# Designing a minibinder for pyridoxamine 5'-phosphate oxidase

The target is pyridoxamine 5'-phosphate oxidase from Stenotrophomonas chelatiphaga.

Target sequence: MSAYTLQDLARKMADIDFVMLQTTTDGGEHAARPMSNNGDVDYDGDSWFFTFENTRMVADIRRDPKVGLSFTGAKSLLGKPPIFVAVQGHCHLHTDKATFAEHWVKDLERWFEQGIDTPGIVLLHVRASRIAWWDGEDNGELTV

Starting binder: MKYYEVFVTIYVYNKKGKLIKTKKYKFKSKDGDKEALLLYVISFFGNQYDFKFGEDIEIIVKIIEKEEN

Predicted structure:
């Protein structure tokens, strides 16, 4: 049994601003890029990311929806290793404005000039199936 | 004894989305399982960049399991 619950992990992940989203290329390699964790302070096993549909990341996801998320916590002032959290999941693409409105936050206007009406915008929905974590010498995993 | 060869390519883009730098690395690792190694590599190289100043990256990782003679 894992020593951490999903709520424990959510608390440790709440201050992480960026997450690395990993996809599989058409050559079978692992490709990763930063995504804003903007506004998601209560992780519940679902992650939501706005992006543009005309990217290699989205093409990878349409080909193979299995994705990974890599969260790295902050180092302590004493130099202890940060917590690492690896999420395995499945990514679904949303293109409807009703779903965009449900997940929209004001700060996104910096990247999406017309808000939810921005041409080419798409919403990534990553649903976790397995979460592994490493916190110092402790580690574990849970199935979602 | 098994080990992993890890190949990393990092593409760095400016604010306009133009590729400005490509970095390549190769190293060996004898520790951990493949998933843990992938997480570490992505986290290590990802943390090298300050996304608040408009840099963007893509990290390509290939991990090959090998056996020492």
């Amino acid at each position: 049994m894992s020593a951490y619950t999903l709520q424990d992990l959510a608390r440790k992940m709440a201050d992480i601003d960026f997450v690395m989203l990993q996809t599989t290329t058409d050559g079978g390699e692992h490709a990763a890029r930063p995504m804003s964790n903007n506004g998601d302070v209560d992780y519940d096993g679902d992650s939501w990311f706005f992006t543009f549909e005309n990217t290699r990341m989205v093409a990878d996801i349409r080909r193979d929806p299995k994705v990974g998320l890599s969260f790295t916590g902050a180092k302590s002032l004493l130099g202890k290793p940060p917590i690492f959290v690896a999420v395995q999941g499945h990514c679904h693409l949303h293109t409807d404005k009703a779903t965009f409105a449900e997940h929209w936050v004001k700060d996104l206007e910096r990247w999406f000039e017309q808000g939810i009406d921005t041409p080419g915008i798409v919403l990534l929905h990553v649903r976790a199936s397995r979460i592994a974590w490493w916190d110092g010498e402790d580690n574990g995993e849970l199935t979602v | 004894m098994k080990y992993y060869e890890v190949f990393v390519t990092i593409y760095v883009y400016n604010k306009k989305g133009k590729l400005i730098k490509t970095k390549k690395y190769k190293f060996k690792s004898k520790d951990g399982d493949k998933e843990a190694l992938l997480l570490y590599v992505i986290s290590f190289f990802g943390n090298q960049y300050d996304f608040k100043f408009g840099e963007d990256i893509e990290i390509i990782v290939k991990i090959i399991e090998k056996e020492e003679n």

All structures here are modeled and all binding outcomes are predicted from those models, not measured.

## Step 1

Q: What does L38T/S43N, in the binder's helix, do to the starting design?

A: It ranks far lower, so the start remains the baseline. Originally, L38 rests against target H30, while S43 hydrogen-bonds to target T72 and touches F84. The variant cannot be placed reliably on the target, leaving the cause unclear.

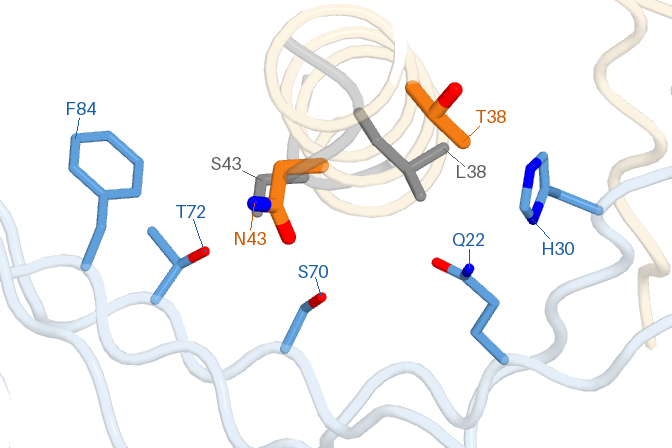
L38T/S43N near target H30, T72 and F84, with old side chains gray, new ones orange and target residues blue. The close-ups each come from a single predicted structure, whose polar contacts are dashed; only those that persist from model to model count as bonds in the text.

## Step 2

Q: How does I57R/I59V, in the binder's third strand, fare?

A: It underperforms in silico and is dropped. R57 still touches target P34, and V59 keeps the backbone hydrogen bond to target A32. However, the shorter valine misses target M20, and binder F51 loses target F18. Reduced nonpolar packing may outweigh the contacts gained along the helix.

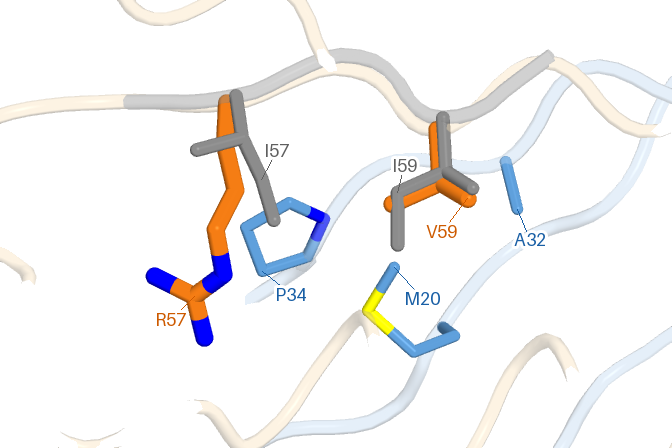
I57R/I59V with target M20, A32 and P34.

## Step 3

Q: What follows from the helix replacements L39V/S43A?

A: The design ranks higher and becomes the baseline. L39 touches target S70, A86 and W134, whereas V39 sits against F84 and W134. A43 gives up the hydrogen bond to target T72 but stays on F84.

Nearby, binder Y40 reaches target F84, and binder E35 gains a salt bridge to target R130 and packing on W134. Compact nonpolar side chains may let the helix settle better, though neither replacement is tested alone.

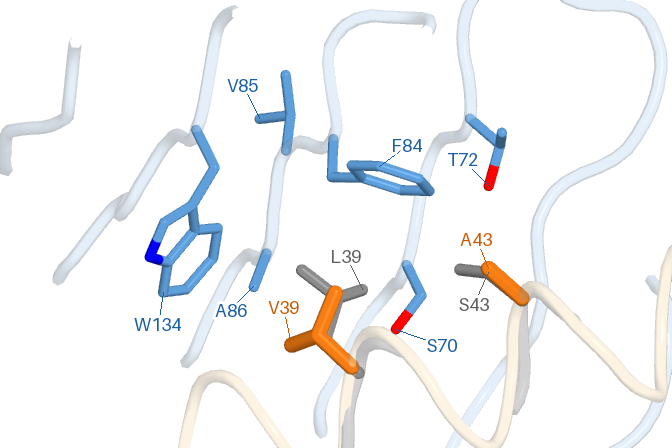
L39V/S43A among target S70, T72, F84, A86 and W134.

## Step 4

Q: How does G46A/D50M, farther along the helix, compare?

A: It is expected to be a stronger binder, and both replacements are kept. G46 only grazes target M20, while alanine's methyl group packs against it. D50 has no lasting partner, but M50 lies on target F18 and P34. Both changes cover nonpolar surface, a plausible source of the gain.

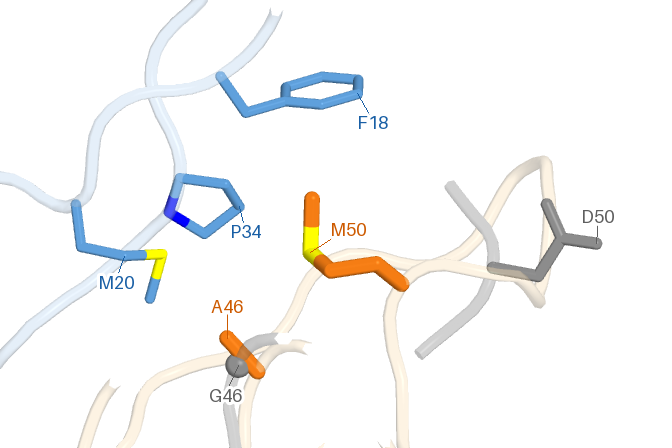
G46A/D50M beside target F18, M20 and P34.

## Step 5

Q: What happens with V39K/M50D in the helix?

A: The variant ranks lower, and the baseline stands. K39 trades valine's contacts with target F84 and W134 for packing on A86 and a backbone hydrogen bond with S70. D50 loses target F18 and P34, and binder E35 loses its salt bridge. Charges probably suit these nonpolar patches poorly.

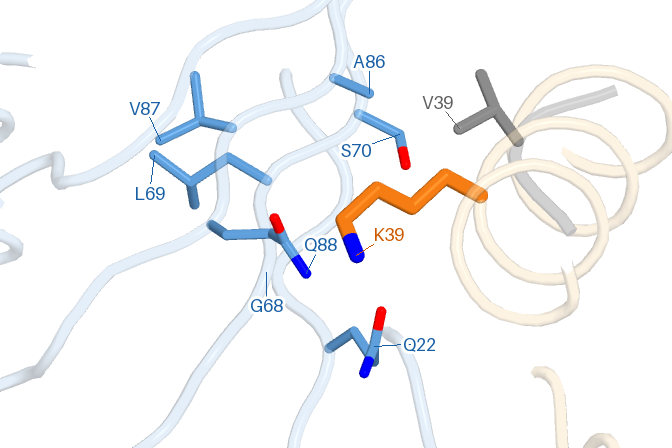
V39K near target Q22, S70, A86 and Q88.

## Step 6

Q: What comes of V39D/E58F, in the helix and third strand?

A: It underperforms heavily in silico and is discarded. No dependable pose emerges, so any explanation is tentative. Aspartate puts a charge where V39 meets target F84 and W134, and phenylalanine cannot form E58's salt bridges with target R33 and R56.

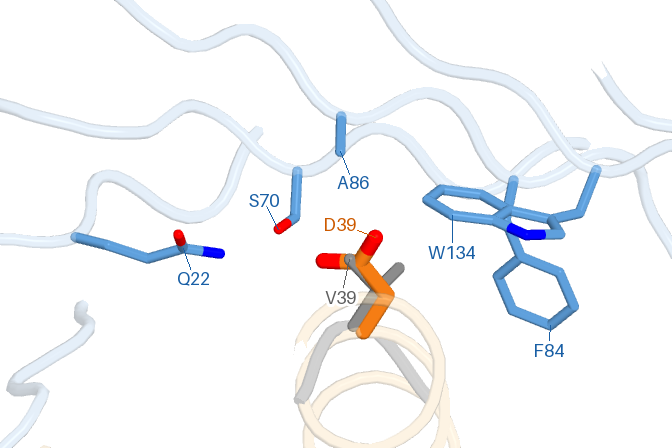
V39D laid onto the earlier design's pose, near target S70, F84, A86 and W134.

## Step 7

Q: How does E55I/V61I, in a loop and the third strand, perform?

A: It outperforms the baseline in silico and takes its place. E55 has no steady partner, whereas I55 nestles against target F18, P34 and W111, rings that suit a hydrophobic side chain. Position 61 keeps its backbone hydrogen bond to target H30, so the loop replacement is the likelier contributor.

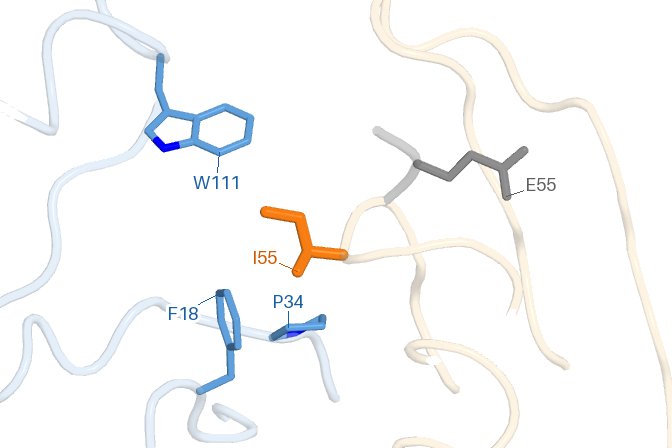
E55I with target F18, P34 and W111, the old binder laid onto the new pose.

## Step 8

Q: Where does Y40S/I57T, in the helix and third strand, land?

A: It ranks far lower and is not kept. Serine loses tyrosine's contact with target F84, and threonine only brushes target P34, where isoleucine packs. Binder V39 also slips off F84. Smaller, polar side chains seem to loosen both areas, though the blame cannot be divided.

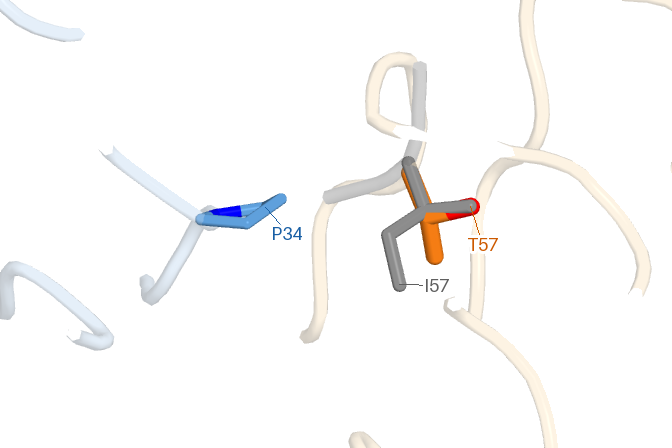
I57T next to target P34.

## Step 9

Q: What is the effect of Y40K/I61V, again in the helix and third strand?

A: It ranks about level, so the baseline is unchanged. K40 still touches target F84, presumably through its long hydrocarbon stem, and V61 retains the backbone bond to target H30. This fits the idea that I55 drives the gain in step 7.

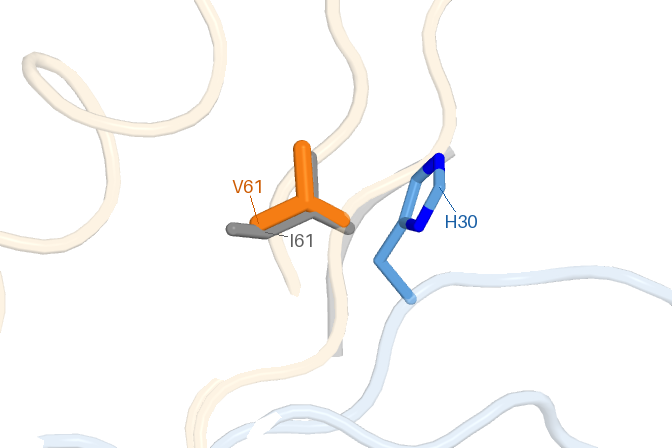
I61V beside target H30.

## Step 10

Q: How does the helix pair E35M/L38K fare?

A: It is expected to be a weaker binder and is set aside. M35 touches target Q88 and W134 but lacks glutamate's hydrogen bond to Q88 and salt bridge to R130. K38 stays against target H30 and adds hydrogen bonds to Q22 and H30. These may not repay the lost interactions or the cost of drawing lysine out of water.

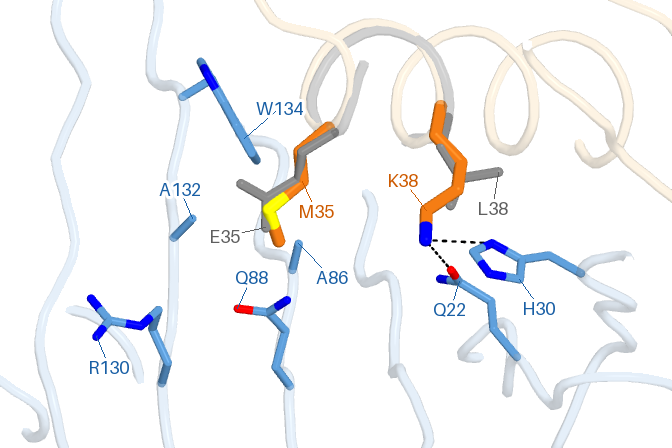
E35M/L38K with target Q22, H30, Q88, R130 and W134.

## Step 11

Q: What does K30N/Y40K, in a loop and the helix, change?

A: The rank is about the same, and the baseline stays. Binder position 30 makes no lasting target contact with either side chain. K40 again takes over tyrosine's packing on target F84, suggesting that an aromatic ring is optional here.

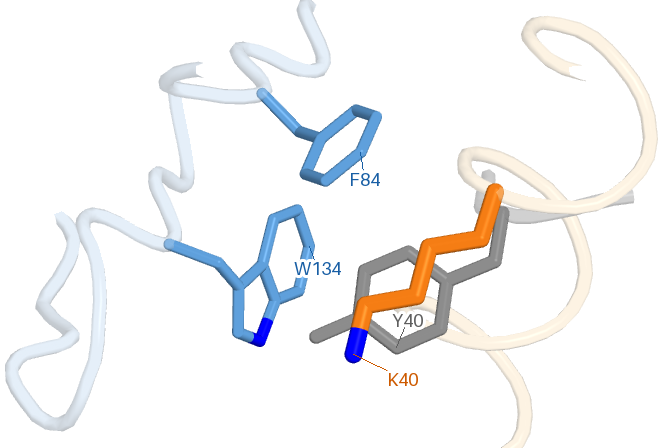
Y40K near target F84 and W134.

## Step 12

Q: How does V39F/I60H, in the helix and third strand, compare?

A: It is expected to be a much weaker binder and is dropped. F39 adds target S70, V85 and A86 to valine's contacts, but binder E35 and A36 lose target W134, and the salt bridge to R130 breaks. The bulky ring may displace the helix. H60 also keeps target A31 while losing E29, so either replacement could contribute.

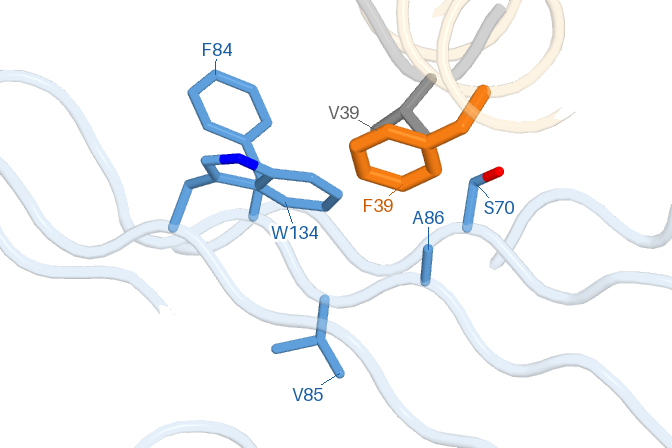
V39F among target S70, F84, V85, A86 and W134.

## Step 13

Q: What results from K15Y/E58A, in a loop and the third strand?

A: It falls far below the baseline in rank and is discarded. Neither K15 nor Y15 steadily touches the target. A58 loses glutamate's salt bridges to target R33 and R56, and binder I55 leaves target W111. Removing the charge that complements those arginines is the likeliest cause.

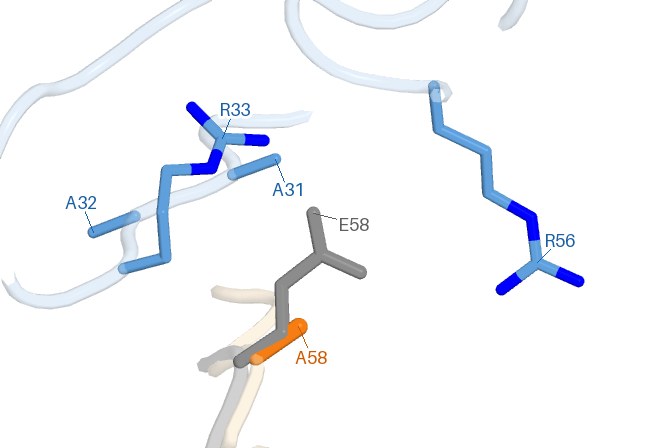
E58A near target A32, R33 and R56.

## Step 14

Q: How does Y11N/L38I, in the first strand and the helix, perform?

A: It matches the baseline in silico and is not adopted. Y11 only skims target R56, so little seems lost when asparagine makes no steady contact. I38 rests on target H30 as leucine does, a conservative exchange of similar nonpolar side chains.

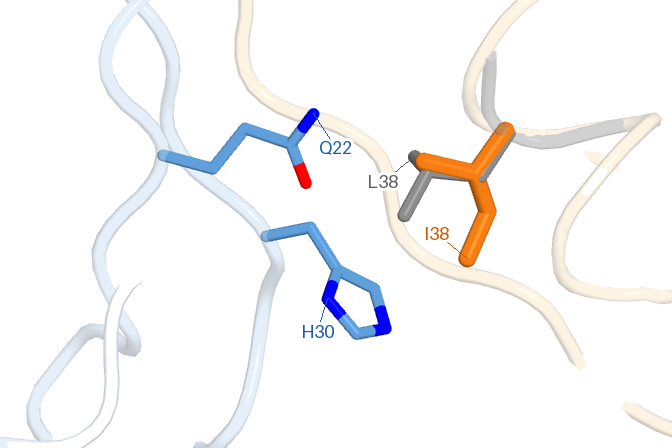
L38I beside target Q22 and H30.

## Step 15

Q: What happens with L38Y/M50E in the helix?

A: It underperforms in silico, leaving the baseline in place. Y38 still meets target H30, but E50 abandons target F18 and P34. Binder F51 moves onto that patch, while I55 loses it along with target W111. As in step 5, an acid at position 50 appears ill suited to this surface.

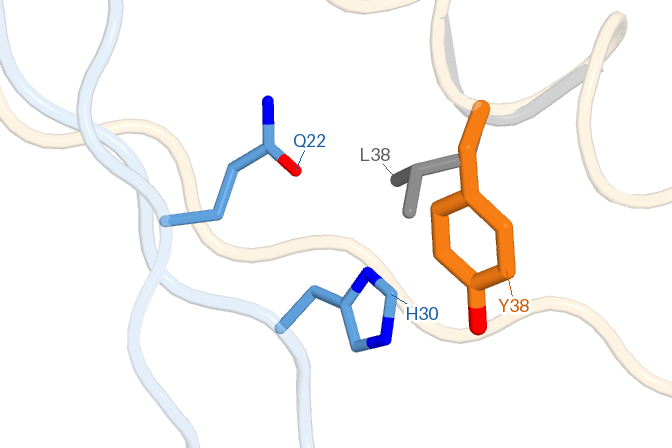
L38Y beside target Q22 and H30.

## Step 16

Q: Where does Y11Q/E35H, in the first strand and the helix, rank?

A: It ranks about the same, and the baseline holds. Q11 hydrogen-bonds to target R56, which tyrosine merely grazes. H35 touches target Q88 but loses glutamate's hydrogen bond there and its contacts with R130 and W134. The changes may offset each other, or the salt bridge may be dispensable.

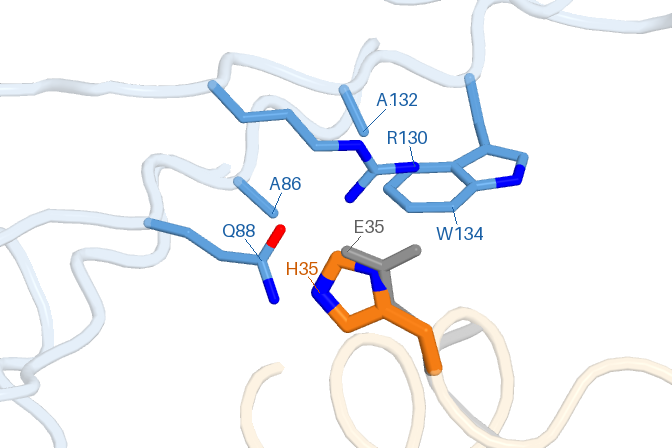
E35H near target Q88, R130 and W134.

## The final design

The best design comes from step 7 and carries L39V/S43A/G46A/D50M/E55I/V61I. It ranks far higher than the start, with a confidently predicted interface.

Final binder: MKYYEVFVTIYVYNKKGKLIKTKKYKFKSKDGDKEALLVYVIAFFANQYMFKFGIDIEIIIKIIEKEEN

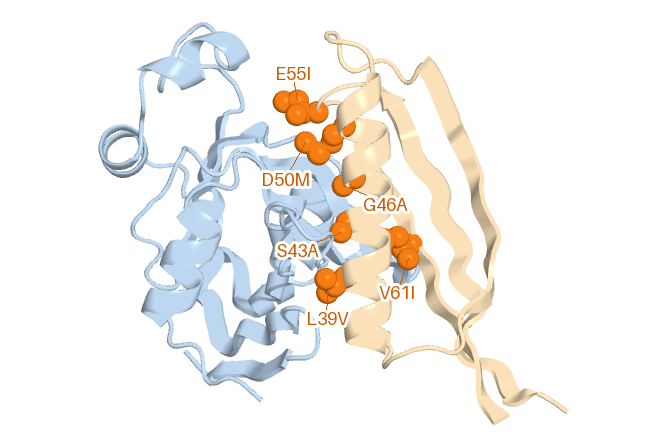
The final complex, with the target pale blue, the binder pale orange and side chains that differ from the start as orange spheres.

## What this target wants

The predictions favor a binder helix with compact nonpolar side chains against the target's sheet: V39 on target F84 and W134, A43 on T72 and F84, and A46 on M20. Binder A36 and I42 complete this face and are never varied. Leucine or isoleucine at position 38 covers target H30, and a long side chain at position 40 reaches target F84.

They also favor hydrophobic M50 and I55 over target F18 and P34, with I55 extending to W111 and I57 resting on P34. Binder positions 59 and 61 hold the strand through backbone hydrogen bonds to target A32 and H30. An acid at position 58, facing target R33 and R56, looks important, while the case for E35 opposite target R130 is less firm.

Designs rank lower with charge or a bulky ring at position 39, acids at 50, small polar residues at 40 and 57 together, or loss of E58. Because the replacements come in pairs, these preferences for individual positions remain inferences.